# Substitutions in an antibody against a putative pre-16S rRNA nuclease

An arginine on one helix of the target, a bacterial putative pre-16S rRNA nuclease, meets all three heavy-chain CDR loops of the starting antibody Fv. Around it lie more arginines, several aspartates and nonpolar side chains.

Target sequence: MTVDFARRRGRVLGVDLGLQRTGLALSDELGLTTRGLDNLVPRSRAEDVAFLVALCREHGVVDVAVGLPLMPRSGDDSPMARRARGFAAALDDALKAAGLDVFVHLVDERGTSKEAAQRLVASDTKKRRRKELIDSEAARLLTEDVLARRR

Starting antibody: VH: QVQLVESGGGVVQPGRSLRLSCAASGFSFKFYHMHWVRQAPGKGLEWVAVMRAFRGGTDYVDSVKGRFTISRDNSKNTLYLQMNRLRAEDTAVYYCAREDFAEGPNDPYDQDAGLDVWGQGTTVTVSS VL: DIQMTQSPSSLSASVGDRVTITCRASQGISNDLGWYQQKPGKAPKRLIYAASSLQSGVPSRFSGSGSGTEFTLTISSVQPEDFVTYYCLQYYRSRYTFGGGTKVEIK

Co-folded model of the target and the binder:
């Protein structure tokens, strides 16, 4: 039993579900940095879950952050929030069936897209490029939320 | 093997309390909305309450509001129904049921609902 | 709350008959309707979801139709094990409601 148990934690995968694009982000193994991945174009829930299970196995993912887009003022489920709950449940079931020790988290993402856009403006990213990156930047914010909760 | 097992039923006098439990296994309990449904002897099914997952809240049929409290403990994969001030009309078999996340017919991500998994029920009898 | 009116409350049929059961909602519920079968002393079992989608493992003699306010469960050729009770359930609103049930009896 070693003192470095926490330093051998695996990566966090962030998932920002959307109707046309799903934003993805991945941390390093130590949880110090995050980067956006190519967006996933949704097919079916089963196919997209299988893709993420394979991604988790390939990268040693131990936590997945799935965004939960509650209604801004009330905190009630939006239609996308219902999709996120079902996706997270299916993903957790599939990860367990694959024998992977991965925790699936729902992360309240009220305001995440606005913050992602603000970060891209601050980084001097061109307007057209900002539209292309907003989903992966939102996924990075979800990833960072789970990383912050580890400590 | 998805399974729901209810317990805690019994015979009690009016005005007393009971707490029902529903032990869940074989699925990721913490992500599912969970329901209680009851059936009085010789009668139809009556929806009683829902406990939603993660910040989703609760709701109840009017006849039990203020007397029944639904709750969950995700660390134990267990749903509860605290039944206070019981009445003769609360006599029923109480079923625990799981809300489905089946894919809808029009959009694979469209989340359909309804109750897909049921326990075998626990009987509550309220009599003097 | 949404009222579900299920009819008939009971019916008699012979093995091989076509059986039709209806549910009417007090307001539009899109296709958020399920059909359930309950054998005596047992928990309900889902047959149909989304008004017309057949649950895995359910015989193809069962079918559902309808949308909005009027829904139908059809058993194309009733088998001996089908002489039990059936319920519809609306799940359009958070407060679910069942129909009153239909007992299918052997003639």
């Amino acid at each position: 039993m070693t003192v470095d148990f926490a330093r051998r934690r695996g990566r966090v995968l962030g998932v920002d579900l959307g109707l046309q694009r799903t934003g993805l982000a991945l941390s390093d193994e130590l949880g110090l940095t995050t980067r956006g991945l190519d967006n996933l174009v949704p097919r079916s829930r089963a196919e997209d879950v299988a893709f993420l299970v394979a991604l988790c196995r390939e990268h040693g993912v131990v936590d997945v952050a799935v965004g939960l887009p509650l209604m801004p003022r009330s905190g009630d489920d939006s239609p996308m929030a219902r999709r996120a709950r079902g996706f997270a449940a299916a993903l957790d079931d599939a990860l367990k069936a694959a024998g992977l020790d991965v925790f699936v988290h729902l992360v309240d993402e009220r305001g995440t897209s606005k913050e992602a856009a603000q970060r891209l403006v601050a980084s001097d990213t061109k307007k057209r490029r900002r539209k292309e990156l907003i989903d992966s930047e939102a996924a990075r914010l979800l990833t960072e939320d789970v990383l912050a909760r580890r400590r | 093997q998805v399974q729901l097992v209810e317990s805690g039923g019994g015979v009690v006098q009016p005005g007393r309390s009971l707490r029902l439990s529903c032990a869940a296994s074989g699925f990721s309990f913490k992500f599912y909305h969970m329901h209680w449904v009851r059936q009085a002897p010789g009668k139809g099914l009556e929806w009683v309450a829902v406990m939603r997952a993660f910040r989703g809240g609760t709701d109840y049929v009017d006849s039990v509001k203020g007397r029944f409290t639904i709750s969950r403990d995700n660390s134990k994969n267990t749903l509860y129904l605290q039944m206070n001030r019981l009445r003769a009309e609360d006599t029923a078999v109480y079923y625990c049921a799981r809300e489905d996340f089946a894919e809808g017919p029009n959009d694979p991500y469209d989340q359909d609902a309804g109750l897909d998994v049921w326990g075998q029920g626990t009987t509550v009898t309220v009599s003097s | 709350d949404i009222q579900m009116t299920q009819s008939p409350s009971s019916l008699s049929a012979s093995v091989g008959d076509r059986v039709t059961i209806t549910c009417r909602a007090s307001q539009g519920i899109s296709n958020d309707l399920g059909w359930y079968q309950q054998k005596p002393g047992k928990a309900p079992k889902r047959l149909i979801y989304a008004a017309s989608s057949l649950q895995s493992g359910v015989p193809s003699r069962f079918s559902g139709s309808g949308s909005g306010t009027e829904f139908t469960l059809t058993i194309s050729s009733v088998q001996p094990e089908d002489f039990v009770t059936y319920y519809c359930l609306q799940y359009y609103r958070s407060r679910y409601t069942f129909g009153g049930g239909t007992k299918v009896e052997i003639k």

Every structure and outcome here reflects a computed picture of the interface, and nothing has been measured in a laboratory. Numbering is sequential along each chain. Each round is compared with the parent, the best design up to that point.

## Heavy-chain S28R

What happens with S to R at position 28, in CDR-H1?

Predicted binding is greatly reduced, and the parent stays. The serine hydrogen-bonds to the target's D92 and D93. Arginine might seem a natural partner for these acids, but it cannot be placed reliably in the structure. A small polar side chain probably fits better this close to the helix.

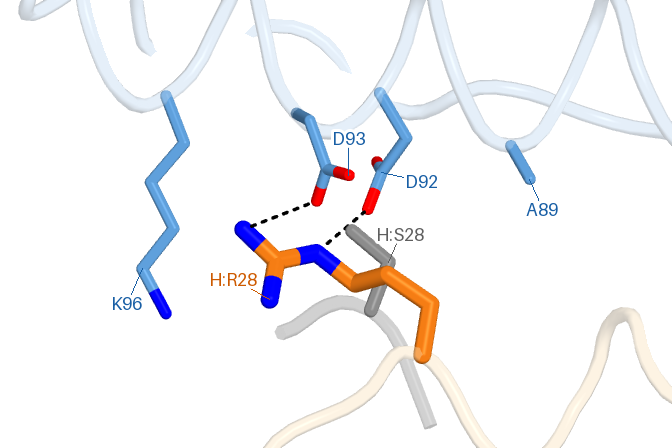
Heavy-chain S28R, with the old side chain in gray, the new one in orange, and target A89, D92, D93 and K96 in blue. Each close-up shows one of several predicted models, with close polar atoms joined by dashes; the text goes by what most predictions agree on, which may be fewer bonds.

## Heavy-chain K30R

How does K to R at position 30, also in CDR-H1, fare?

It is predicted to be advantageous and is carried forward. Lysine hydrogen-bonds to the backbone of target V104. Arginine keeps that bond, adds a salt bridge to target D92 and rests against target F103. Its broad, flat guanidinium group seems able to serve strand and helix at once.

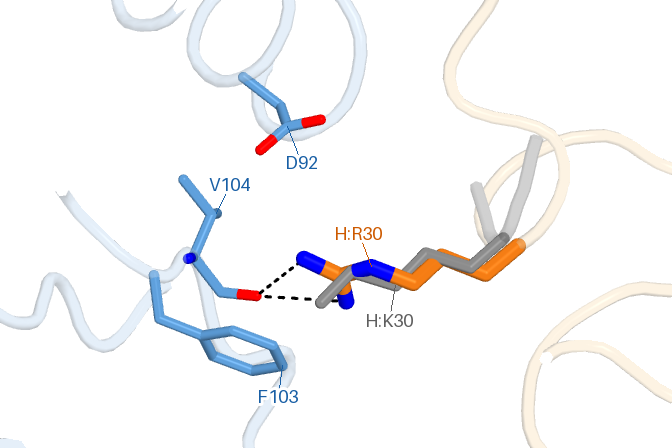
Heavy-chain K30R beside target D92, F103 and V104.

## Heavy-chain F101S

What follows from F to S at position 101, in CDR-H3?

Predicted affinity is lower, so phenylalanine remains. Its ring lies across target R85, G86 and A89, whereas serine retains only a backbone hydrogen bond to target R45. Glycine and alanine leave a flat stretch of helix that serine is probably too small to cover. A new salt bridge from heavy-chain R52 to target D76 does not make up the difference.

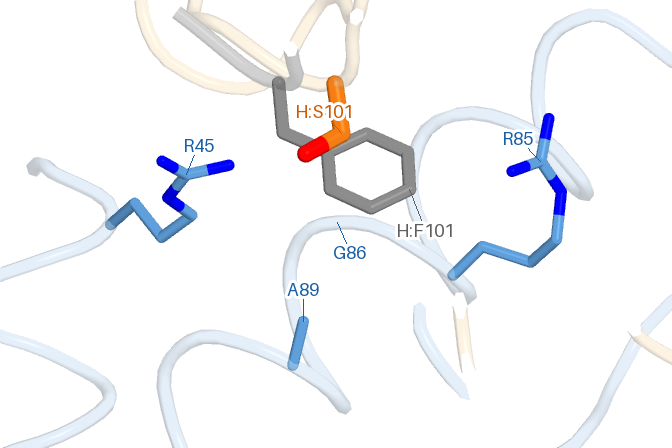
Heavy-chain F101S with target R45, R85, G86 and A89.

## Heavy-chain Y109L

What does Y to L at position 109, further along CDR-H3, do?

Predicted binding is improved, making this the new parent. Tyrosine contacts target S44, R45, R83 and F87 and hydrogen-bonds to target D48. Leucine settles elsewhere, on target L19, P79 and M80, a nonpolar patch that plausibly suits an aliphatic side chain. Heavy-chain F101 and D112 also gain contacts with target R82, so the benefit may come partly from the loop repositioning.

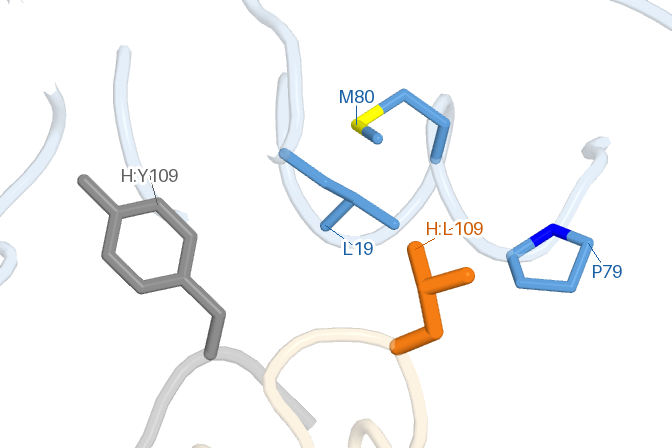
Heavy-chain Y109L near target L19, P79 and M80, with the old binder laid onto the new pose.

## Heavy-chain F54V

What about F to V at position 54, in CDR-H2?

The substitution is predicted to be damaging and is dropped. Both side chains touch target L68 and L106, but valine loses the backbone hydrogen bond to target R85. Being short and branched, it may cover the leucines less fully.

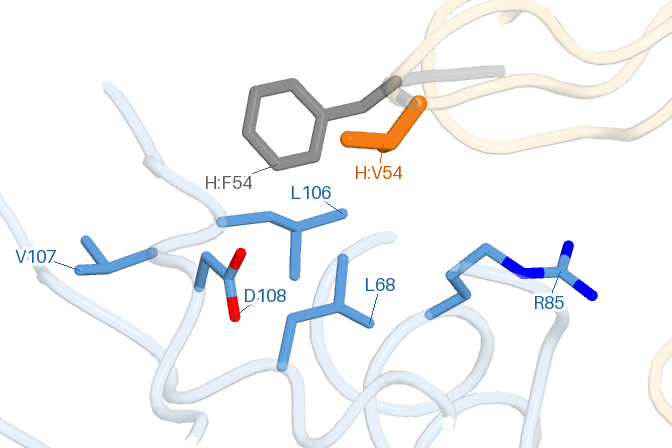
Heavy-chain F54V among target L68, R85, L106, V107 and D108.

## Heavy-chain F101M

How does the design respond to F to M at position 101?

Predicted binding is essentially unchanged, and the parent keeps phenylalanine. Methionine gives up contact with target R82 but still lies on R85 and G86, and its backbone hydrogen-bonds to target R45. Taken with the serine result, this suggests that nonpolar bulk matters more here than aromaticity.

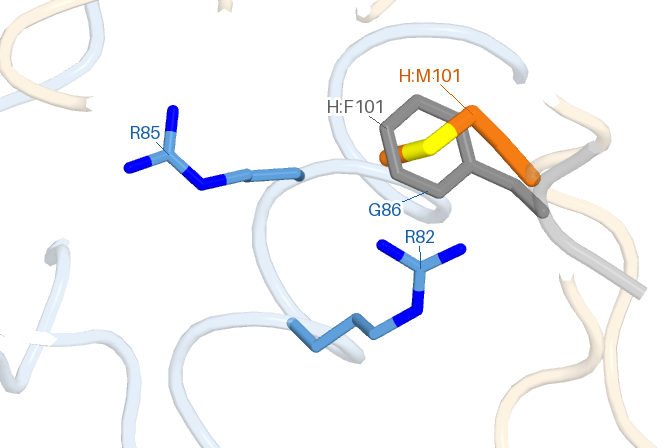
Heavy-chain F101M against target R82, R85 and G86.

## Heavy-chain Q111W

What comes of Q to W at position 111, in CDR-H3?

Predicted affinity is lower, and glutamine stays. It sits against target R82 and R83, while tryptophan reaches only R82. The neighboring heavy-chain D112 also loses its backbone hydrogen bond to target R82. The bulky indole may be hard to accommodate among these arginines.

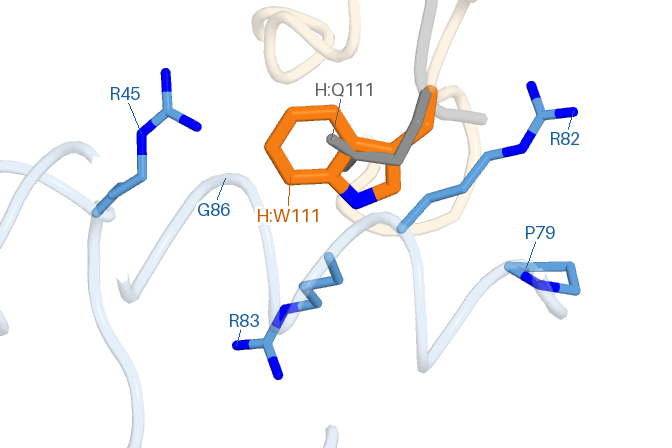
Heavy-chain Q111W with target R45, P79, R82, R83 and G86.

## Heavy-chain E99L

And E to L at position 99, at the start of CDR-H3?

This is predicted to be damaging, so the parent stands. Glutamate forms a salt bridge with target R82, whereas leucine finds no lasting partner. Heavy-chain D110 and D112 pick up salt bridges to target R45 and R82 respectively, but these apparently cannot offset the lost pairing and the packing that disappears elsewhere.

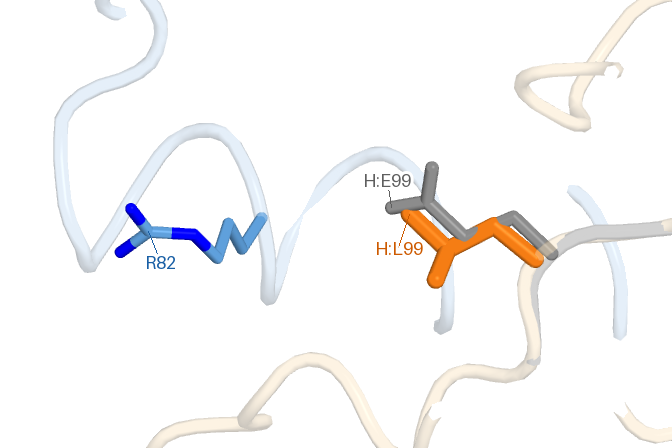
Heavy-chain E99L next to target R82.

## Heavy-chain F54M

Where does F to M at position 54 lead?

Predicted binding is reduced, and phenylalanine is retained. Methionine preserves both the packing against target L68 and L106 and the backbone hydrogen bond to target R85, so the contacts do not explain the result. Since valine also falls short, the rigid, flat ring may be what counts.

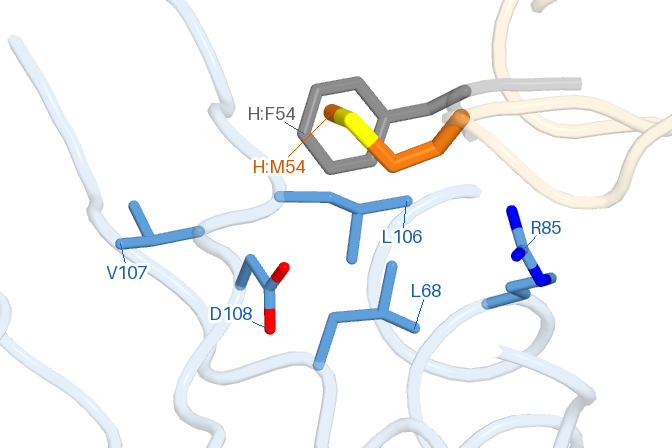
Heavy-chain F54M among target L68, R85, L106, V107 and D108.

## Heavy-chain F31Y

What is the effect of F to Y at position 31, in CDR-H1?

Tyrosine gives lower predicted affinity and is not kept. Both rings nestle among target A88, A89, D92, V104 and L106, and tyrosine even adds a hydrogen bond to the V104 backbone. Elsewhere, heavy-chain R55 loses touch with target L70. The contacts offer no clear cause, though burying a hydroxyl in this mostly nonpolar pocket may cost more than the bond repays.

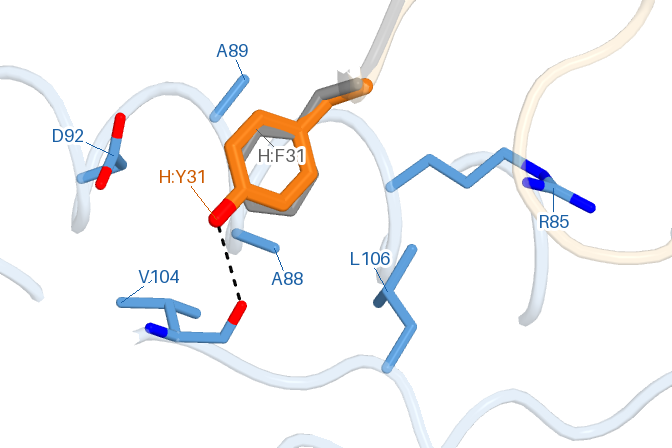
Heavy-chain F31Y with target R85, A88, A89, D92, V104 and L106.

## Heavy-chain F31L and D112V

What if F to L at position 31 is combined with D to V at position 112, in CDR-H3?

Together they are predicted to be advantageous, and both enter the parent. Leucine keeps contact with target A89, D92 and L106 while releasing A88 and V104. Nearby, heavy-chain S28 gains hydrogen bonds to target K96 and the D93 backbone, and heavy-chain Y32 gains one to target D93. Valine, like aspartate, bonds to target R82 through its backbone. The smaller leucine may let CDR-H1 settle against the helix, but neither substitution is tested alone, so the credit belongs to the pair.

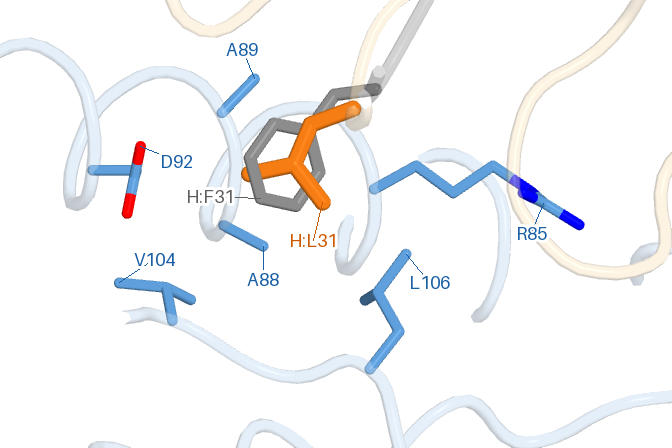
Heavy-chain F31L with target R85, A88, A89, D92, V104 and L106.

## Heavy-chain E103Q

How does E to Q at position 103, in CDR-H3, turn out?

It is predicted to be tolerated, with no clear gain, so glutamate stays. Either side chain leans on target R45. Glutamate makes no salt bridge there, which may be why its charge seems dispensable.

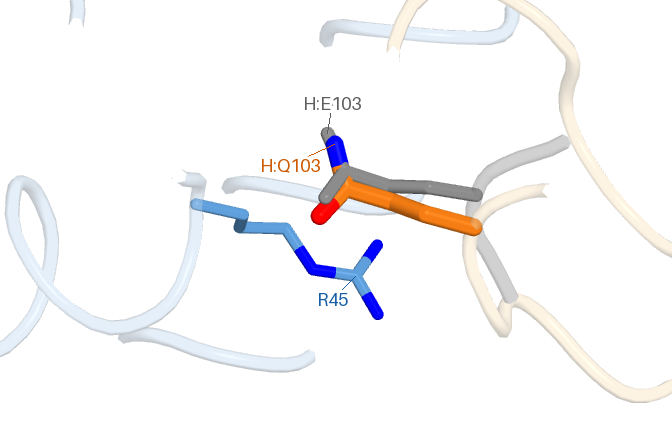
Heavy-chain E103Q beside target R45.

## Heavy-chain A53N and E99D

What results from A to N at position 53, in CDR-H2, together with E to D at position 99?

Predicted affinity is much lower, and both are discarded. Asparagine keeps alanine's backbone hydrogen bond to target R85. Aspartate loses the salt bridge to target R82, and heavy-chain D100, F101 and V112 lose their contacts with that arginine too. The shorter acid probably cannot hold it in place, consistent with the leucine result at position 99, although asparagine may share the blame.

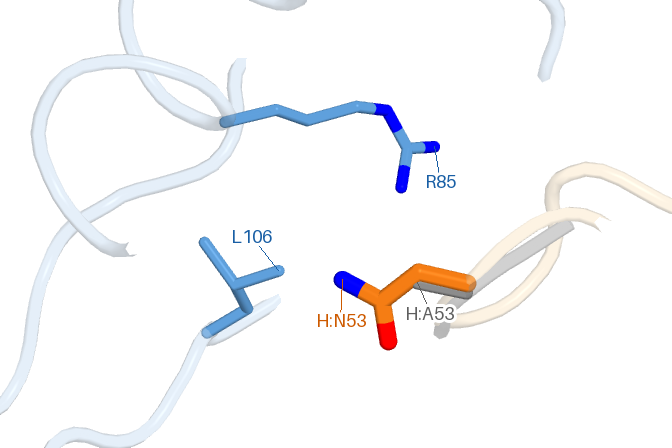
Heavy-chain A53N near target R85 and L106.

## Heavy-chain E103I

What does E to I at position 103 bring?

Predicted binding is about the same, and the parent remains. Isoleucine rests on target R45 as glutamate does. With acidic, neutral polar and nonpolar residues faring alike, the position appears to make few chemical demands.

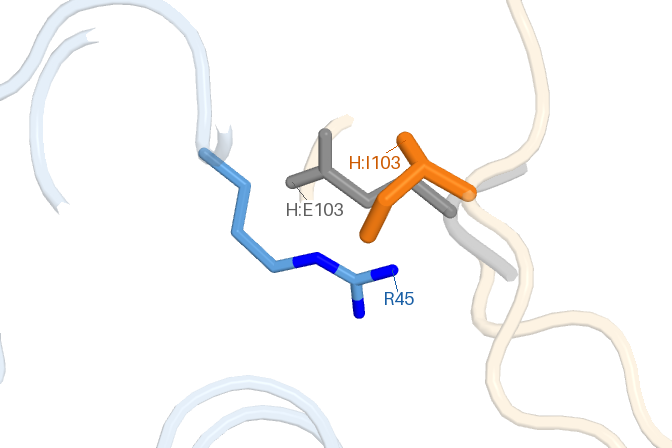
Heavy-chain E103I beside target R45.

## Heavy-chain K30R, F31L, Y109L and D112V together

The best design carries these four substitutions. Its predicted binding is greatly improved over the start, and its interface is modelled with confidence.

Final antibody: VH: QVQLVESGGGVVQPGRSLRLSCAASGFSFRLYHMHWVRQAPGKGLEWVAVMRAFRGGTDYVDSVKGRFTISRDNSKNTLYLQMNRLRAEDTAVYYCAREDFAEGPNDPLDQVAGLDVWGQGTTVTVSS VL: DIQMTQSPSSLSASVGDRVTITCRASQGISNDLGWYQQKPGKAPKRLIYAASSLQSGVPSRFSGSGSGTEFTLTISSVQPEDFVTYYCLQYYRSRYTFGGGTKVEIK

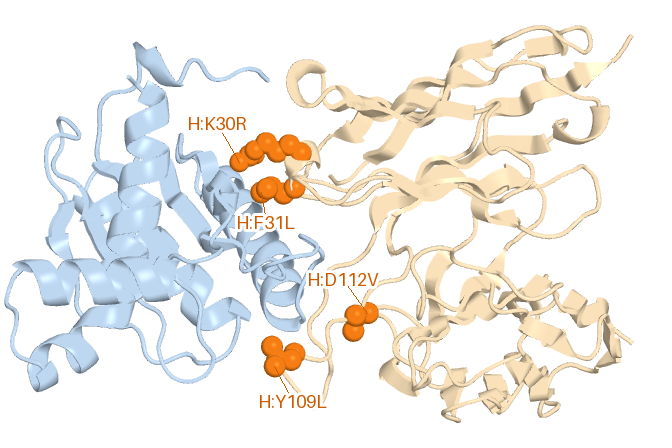
The whole final complex, with the target in pale blue, the binder in pale orange and side chains that differ from the start as orange spheres.

What does this target want from a binder?

The modelled interface rests on heavy-chain residues, with no light-chain contacts. In CDR-H1, the predictions favor a small hydrogen-bonding residue at 28 and arginine at 30, both facing target D92, along with leucine at 31 when paired with valine at CDR-H3 position 112. In CDR-H2, they favor phenylalanine at 54 over target L68 and L106. In CDR-H3, they favor glutamate at 99 to reach target R82, a sizeable nonpolar side chain at 101 across target R85 and G86, and leucine at 109 on target L19, P79 and M80. Heavy-chain position 103 accepts varied chemistry.

The heavy-chain choices they disfavor are arginine at 28, tyrosine at 31, tryptophan at 111, an aliphatic replacement for the ring at 54, a small polar residue at 101, and loss of the salt bridge at 99.